A binder to this site on a Streptomyces carrier domain-containing protein had to cover exposed leucines on a helical surface while accommodating the aspartates and glutamates around them. Nonpolar side chains benefit from burial, but carboxylates resist losing water unless given a polar partner.

Target sequence: MTENTAVDTAAGTAAPHSIEAIVATLEDAIAVDRPRRDLRLTDSISQDIRLDSLALLEVLTRVEEEFGIELIDTPETYTAGTVGDLAAVIQSKVAATGADTGQAV

Starting nanobody: QVQLQESGGGLVQAGGSLRLSCAASGSISSFKVNGWYRQAPGKEREQVAGITRTGVLMYADSVKGRFTISRDNDTVYLQMNSLKPEDTAVYYCAAVFVYRGGGRTIDTYWGQGTQVTVSS

In silico complex, binder last:
Amino acid sequence: MTENTAVDTAAGTAAPHSIEAIVATLEDAIAVDRPRRDLRLTDSISQDIRLDSLALLEVLTRVEEEFGIELIDTPETYTAGTVGDLAAVIQSKVAATGADTGQAV
Amino acid sequence: QVQLQESGGGLVQAGGSLRLSCAASGSISSFKVNGWYRQAPGKEREQVAGITRTGVLMYADSVKGRFTISRDNDTVYLQMNSLKPEDTAVYYCAAVFVYRGGGRTIDTYWGQGTQVTVSS
């Protein structure tokens, strides 16, 4: 068996914890039911992306499933005005779950 | 299956208050999110307020500070204070279940709607 358990922390920093990777995940989650669009960190969730609240819940559910995190019951999710704000919330939640492999955080 | 029934709508003067109630029937009392939505003539439906199963609150910017959502096991409430003519709409209660895996992500159950009319 390899020592990859310890390297998971390093591999996590290479992809799923970067803001760019999180934005790409958001783009993919939106694109399930809508034409794909590139997101800028400054895009307003309500005014530029214009997801209604049910579409937003669907997108959040997909992100929760992708990263194994809780967003819908996180108050900061709903104070995020821009893509960048939301990505930071997601990044924080992903970091808090760490290597959710049963290892100590 | 879940059935939702709204009550408490009506005609009110600007500056007045109304309290909407949404009673759920059936055996399911746990939703991921309960919410109130509204649709005015010629406008898209919009979320007014939401409350998660654990109590996290959501409000549209246009109603913050004036409306309060709350919930007990079987009833969701919307207290509407300082009402304005622009709040005139049909108000719908919604209950959202979240599925993980299996292809679907959410199911939404809707009430029939209750009219709120705010006169100037």

All structures and binding effects described here were computed, not measured. Numbering runs sequentially along each chain, without an antibody scheme.

The starting nanobody met the target's Leu54 and Leu57 with framework residues, CDR1 and CDR3, while CDR2 lay against the stretch from Ile72 to Tyr78. Each candidate was built on and compared with the best design so far, called the reference. Mutations always refer to the nanobody.

I106L, in CDR3, was predicted to impair binding. Isoleucine had touched the target's Leu54 and Glu58, whereas leucine reached Leu57 and Glu58, and the binder's Thr108 also lost Leu54. Moving the branch point apparently left that leucine less well covered.

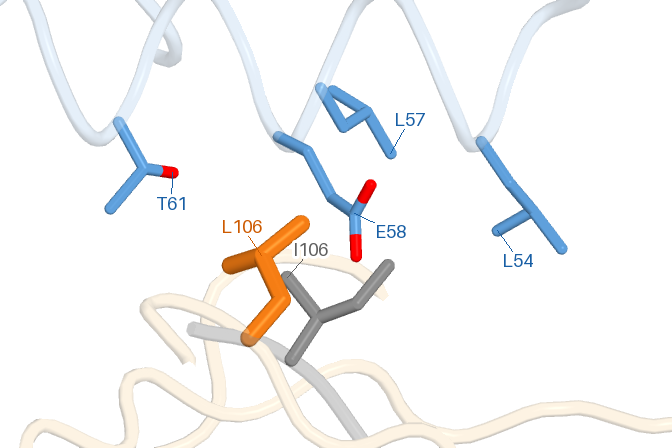
I106L beside target Leu54, Leu57, Glu58 and Thr61, with the old side chain gray, the new one orange and target residues blue. These views use one predicted model apiece and draw its polar contacts as dashes; a bond that most other predictions lack is treated as absent in the text.

Next door, T105R gave a candidate expected to be a much weaker binder. Threonine had rested against the target's Thr61 and Arg62, but the mutant could not be placed reliably. Crowding or repulsion from Arg62 was therefore only a guess.

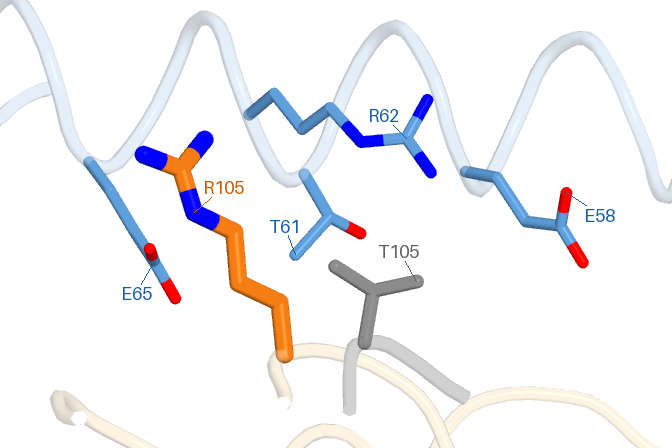
T105R with target Glu58, Thr61, Arg62 and Glu65.

With V56H in CDR2, predicted affinity was far lower. Valine had fitted against the target's Asp73, Pro75 and Tyr78, of which histidine kept only Tyr78. The binder's Thr52 and Thr54 lost their hydrogen bonds to Asp73, suggesting that the larger, polar ring unsettled the loop.

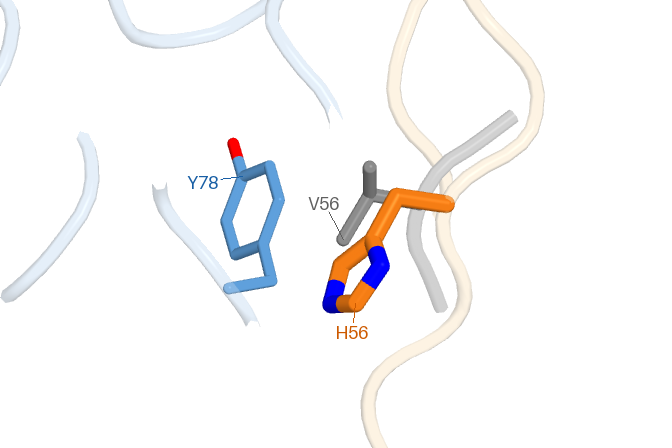
V56H near target Tyr78, with the old binder overlaid on the new pose.

T108V, in CDR3, was expected to enhance affinity. Both side chains touched the target's Leu54, but swapping a hydroxyl for a methyl probably gave it a better nonpolar partner of nearly the same shape. This became the reference.

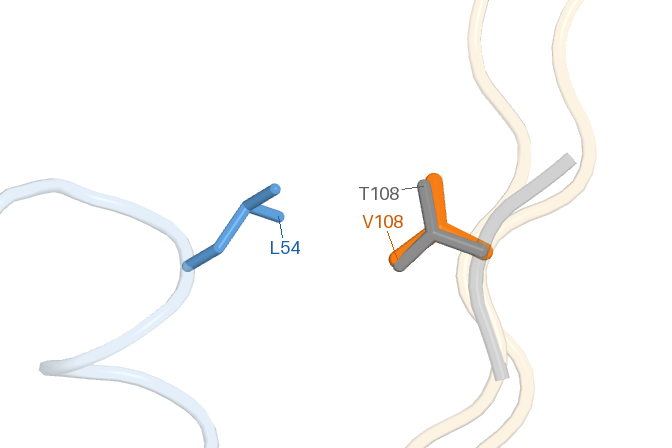
T108V against target Leu54.

The CDR2 mutation T52F was predicted to impair binding. Threonine had contacted the target's Ile72 and hydrogen-bonded to Asp73, while phenylalanine settled against Ser53, Leu57 and Tyr78 in a shifted pose. The binder's Gln47 gained hydrogen bonds to Ser53, but its Tyr37 lost Ser53 and Leu54, and its Lys32 lost a salt bridge to Glu70. Those losses seemingly outweighed the new packing.

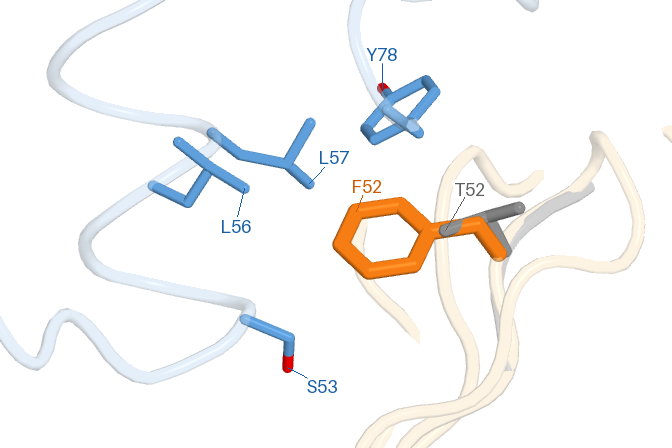
T52F among target Ser53, Leu56, Leu57 and Tyr78, with the old binder overlaid on the new pose.

Combining T54V/V56I/I106L was expected to reduce affinity. In CDR2, Ile56 added the target's Thr74 to its contacts, but Val54 could not retain threonine's hydrogen bond to Asp73. Leu106 again traded the target's Leu54 for Leu57. It had been unfavorable alone, so the effect of the CDR2 mutations remained unclear.

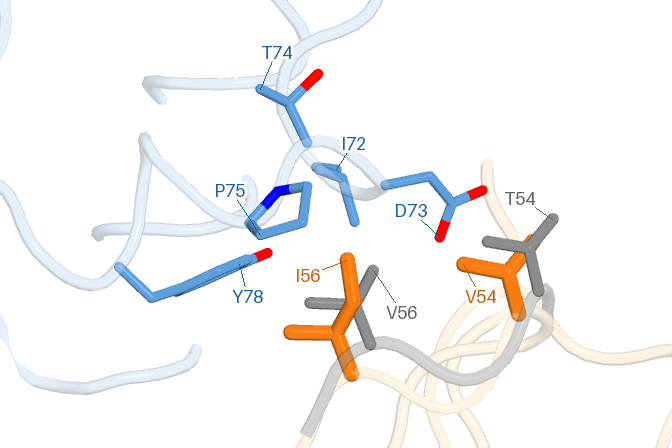
V56I and T54V beside target Ile72, Asp73, Thr74, Pro75 and Tyr78.

The V33L/T52F/R104Y candidate was expected to be a stronger binder. In CDR1, Leu33 covered the target's Ser53, Leu54 and Leu57, where valine had reached only Leu57. The pose shifted, and Phe52 lay against Ser53, Leu56, Leu57 and Tyr78. In CDR3, Tyr104 met Thr61, Glu64 and Glu65, replacing an arginine with no persistent contact.

Since T52F alone had been unfavorable, its context evidently mattered. Leu33 may have compensated for the binder's Tyr37 leaving Leu54, though its contribution was not isolated. All three mutations entered the reference.

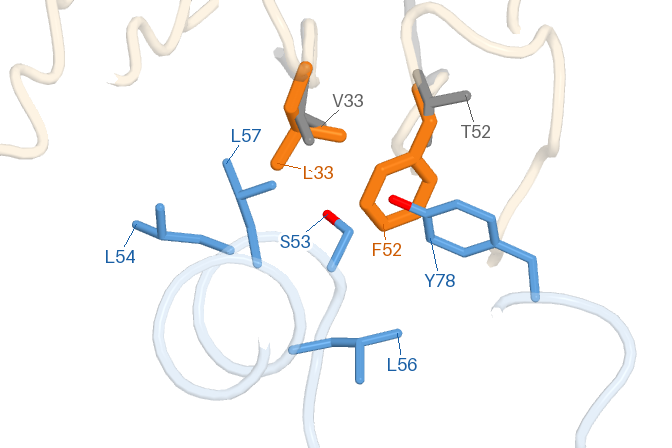
T52F and V33L with target Ser53, Leu54, Leu56, Leu57 and Tyr78, the old binder overlaid on the new pose.

Predicted affinity was lower for M58H, in CDR2. Methionine had packed against the target's Asp52 and Ser53, which histidine only grazed, and the binder's Phe52 lost Leu57. A flexible chain may have followed this surface better than a rigid ring.

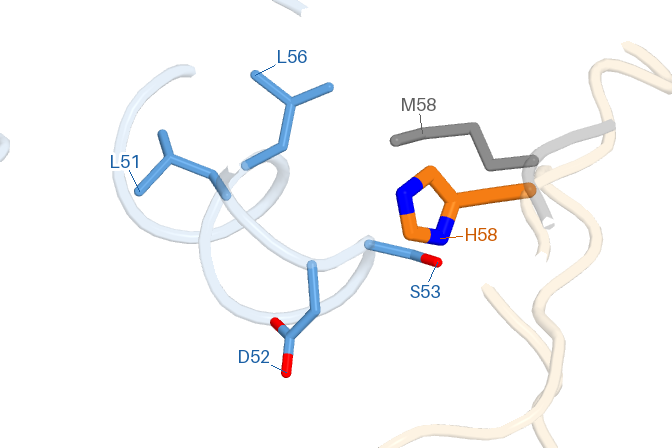
M58H near target Leu51, Asp52, Ser53 and Leu56.

G50V/F52L/R53L, all in CDR2, was predicted to impair binding severely. Val50, like glycine, hardly reached the target's Ser53. Leu52 kept only Tyr78 of phenylalanine's partners, and Leu53 gave up arginine's salt bridge to Asp73. Lost packing and lost charge pairing could both have contributed.

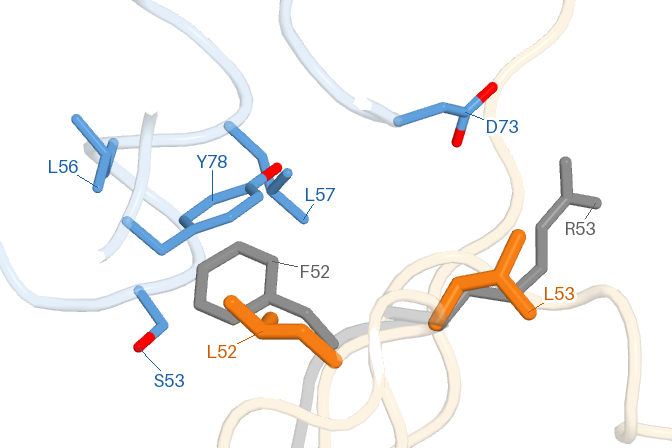
F52L and R53L with target Ser53, Leu56, Leu57, Asp73 and Tyr78.

V56L yielded a candidate expected to be a weaker binder. Valine and leucine both touched the target's Tyr78, so the contacts offered no explanation.

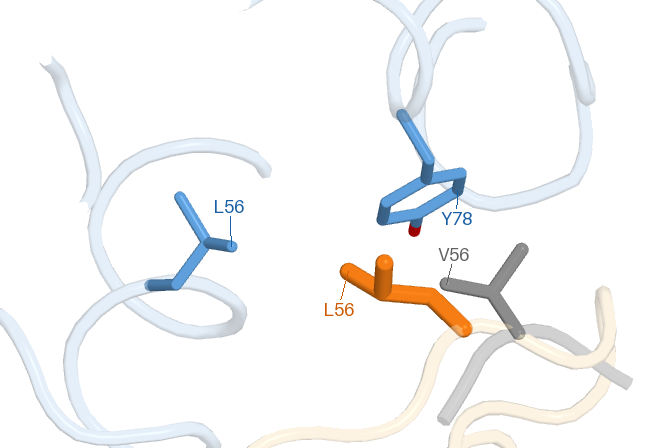
V56L beside target Leu56 and Tyr78.

G50S/T54K/V98Q was expected to reduce affinity. Ser50 gained a hydrogen bond to the target's Ser53, and the framework's Tyr37 bonded to Asp52 and Ser53. However, Lys54 touched Asp73 without forming a salt bridge and lost threonine's contact with Tyr78, while Gln98 in CDR3 abandoned valine's hold on Leu57. Together, the polar gains apparently failed to repay the lost packing.

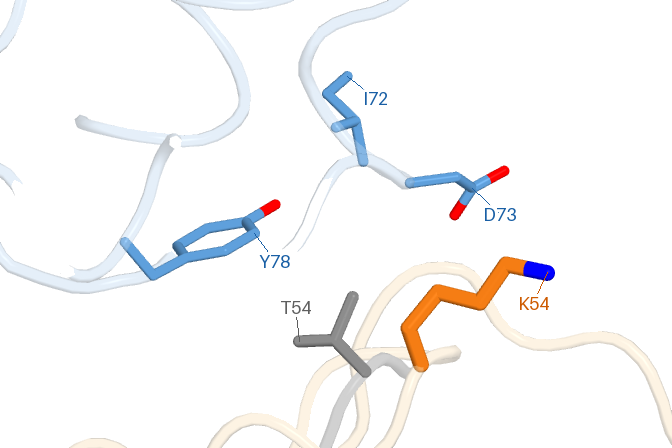
T54K near target Ile72, Asp73 and Tyr78.

Y104H left predicted affinity about the same. Histidine kept the target's Thr61 and Glu65 but lost Glu64, while the binder's Arg100 gained a salt bridge to Glu70, perhaps offsetting this. The reference kept tyrosine.

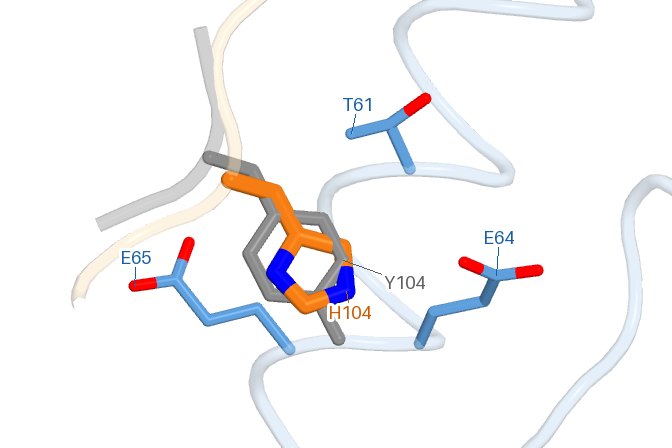
Y104H against target Thr61, Glu64 and Glu65.

Y104L was likewise predicted to make little difference to binding and was not adopted. Leucine touched the target's Thr61 and Glu65 and exchanged Glu64 for Arg62. This position appeared to need neither a ring nor a hydroxyl.

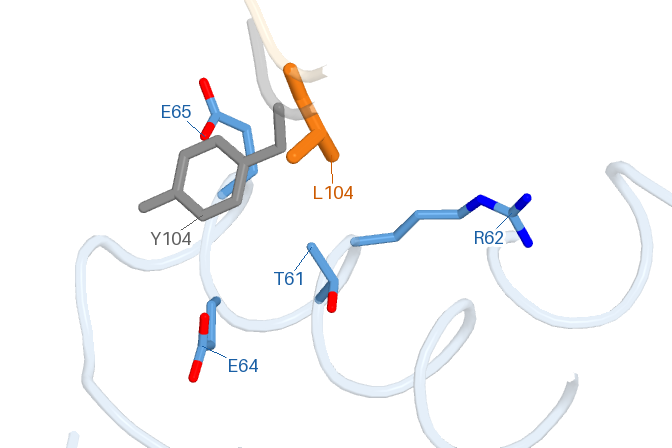
Y104L with target Thr61, Arg62, Glu64 and Glu65.

F52V was expected to reduce affinity sharply. Valine retained the target's Tyr78 but lost Ser53, Leu56 and Leu57, and the binder's Leu33 also slipped off Leu57. As a single mutation, it indicated that this reference relied on the ring's reach, even though threonine had served better in the earlier context.

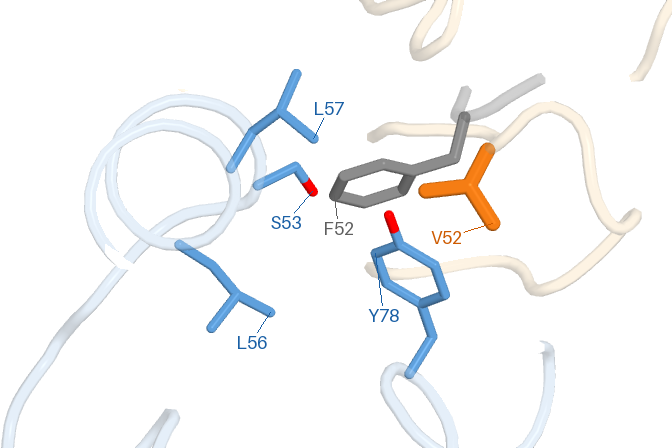
F52V among target Ser53, Leu56, Leu57 and Tyr78.

For L33P/V96L/Y104L, predicted affinity was much lower. Pro33 lost all of leucine's steady contacts, and neighboring Lys32 lost the target's Leu57, Ile72 and Asp73. In CDR3, Leu96 added Ser53 to valine's contacts with Leu54 and Leu57, while Leu104 touched Thr61 and Glu64. Because Y104L alone had been neutral, suspicion fell on proline distorting CDR1, crowding by Leu96, or both.

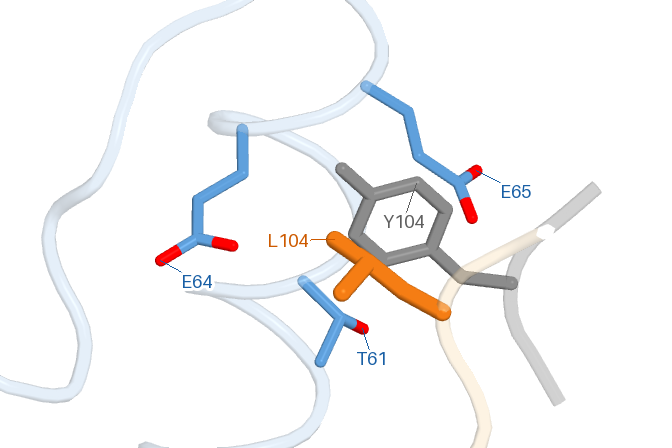
Y104L beside target Thr61, Glu64 and Glu65.

V96A was predicted to improve binding and became the reference. Alanine only brushed the target's Leu54 and Leu57, which valine had packed against, but the binder's Ile106 now reached Leu57. The smaller residue may have let its neighbors settle closer, although the contacts explained the gain only partly.

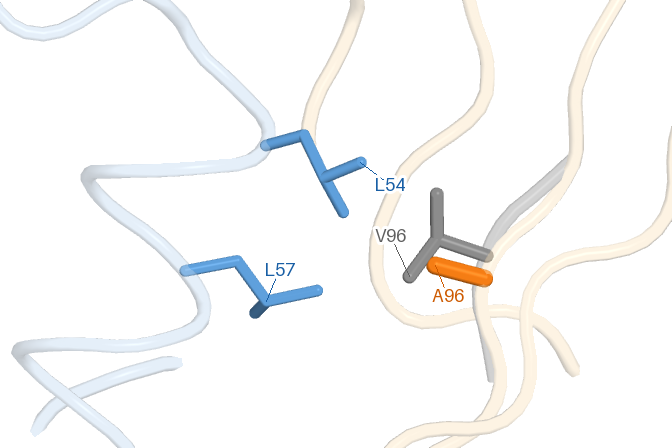
V96A near target Leu54 and Leu57.

The best design overall carried V33L/T52F/V96A/R104Y/T108V. It had a confidently modelled interface and was expected to be a far stronger binder than the starting nanobody.

Final sequence: QVQLQESGGGLVQAGGSLRLSCAASGSISSFKLNGWYRQAPGKEREQVAGIFRTGVLMYADSVKGRFTISRDNDTVYLQMNSLKPEDTAVYYCAAAFVYRGGGYTIDVYWGQGTQVTVSS

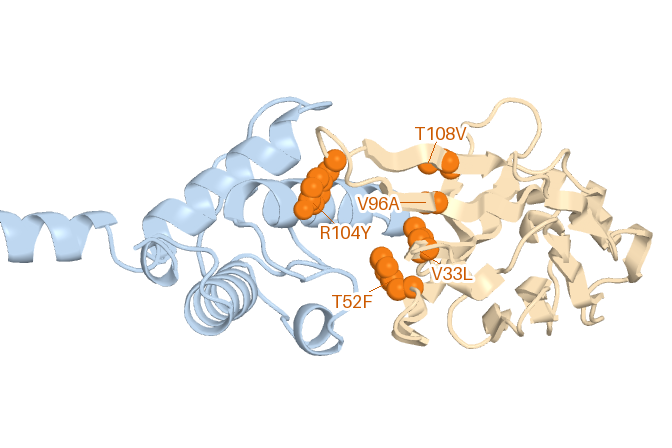
The final complex, with the target pale blue, the binder pale orange and side chains that differ from the start as orange spheres.

Overall, the predictions favored well-fitted nonpolar cover for the target's Leu54, Leu56, Leu57 and Tyr78. On the binder, that meant Phe52, introduced together with Leu33 and Tyr104, plus valine at 56, 98 and 108, isoleucine at 106, methionine at 58 and a small alanine at 96. Position 104 accepted histidine or leucine about as well as tyrosine. Around this core, the final model paired the binder's Lys32 with Asp73, Arg100 with Glu64 and Asp61 with Arg50, while its Gln47 hydrogen-bonded to Ser53.

The predictions argued against shrinking Phe52 once the interface had formed around it, enlarging Val56, or placing histidine at 58, arginine at 105 or leucine at 106. Less certainly, since they appeared only in combinations, they also disfavored proline at 33, glutamine at 98 and removing the binder's polar partners for the target's Asp73.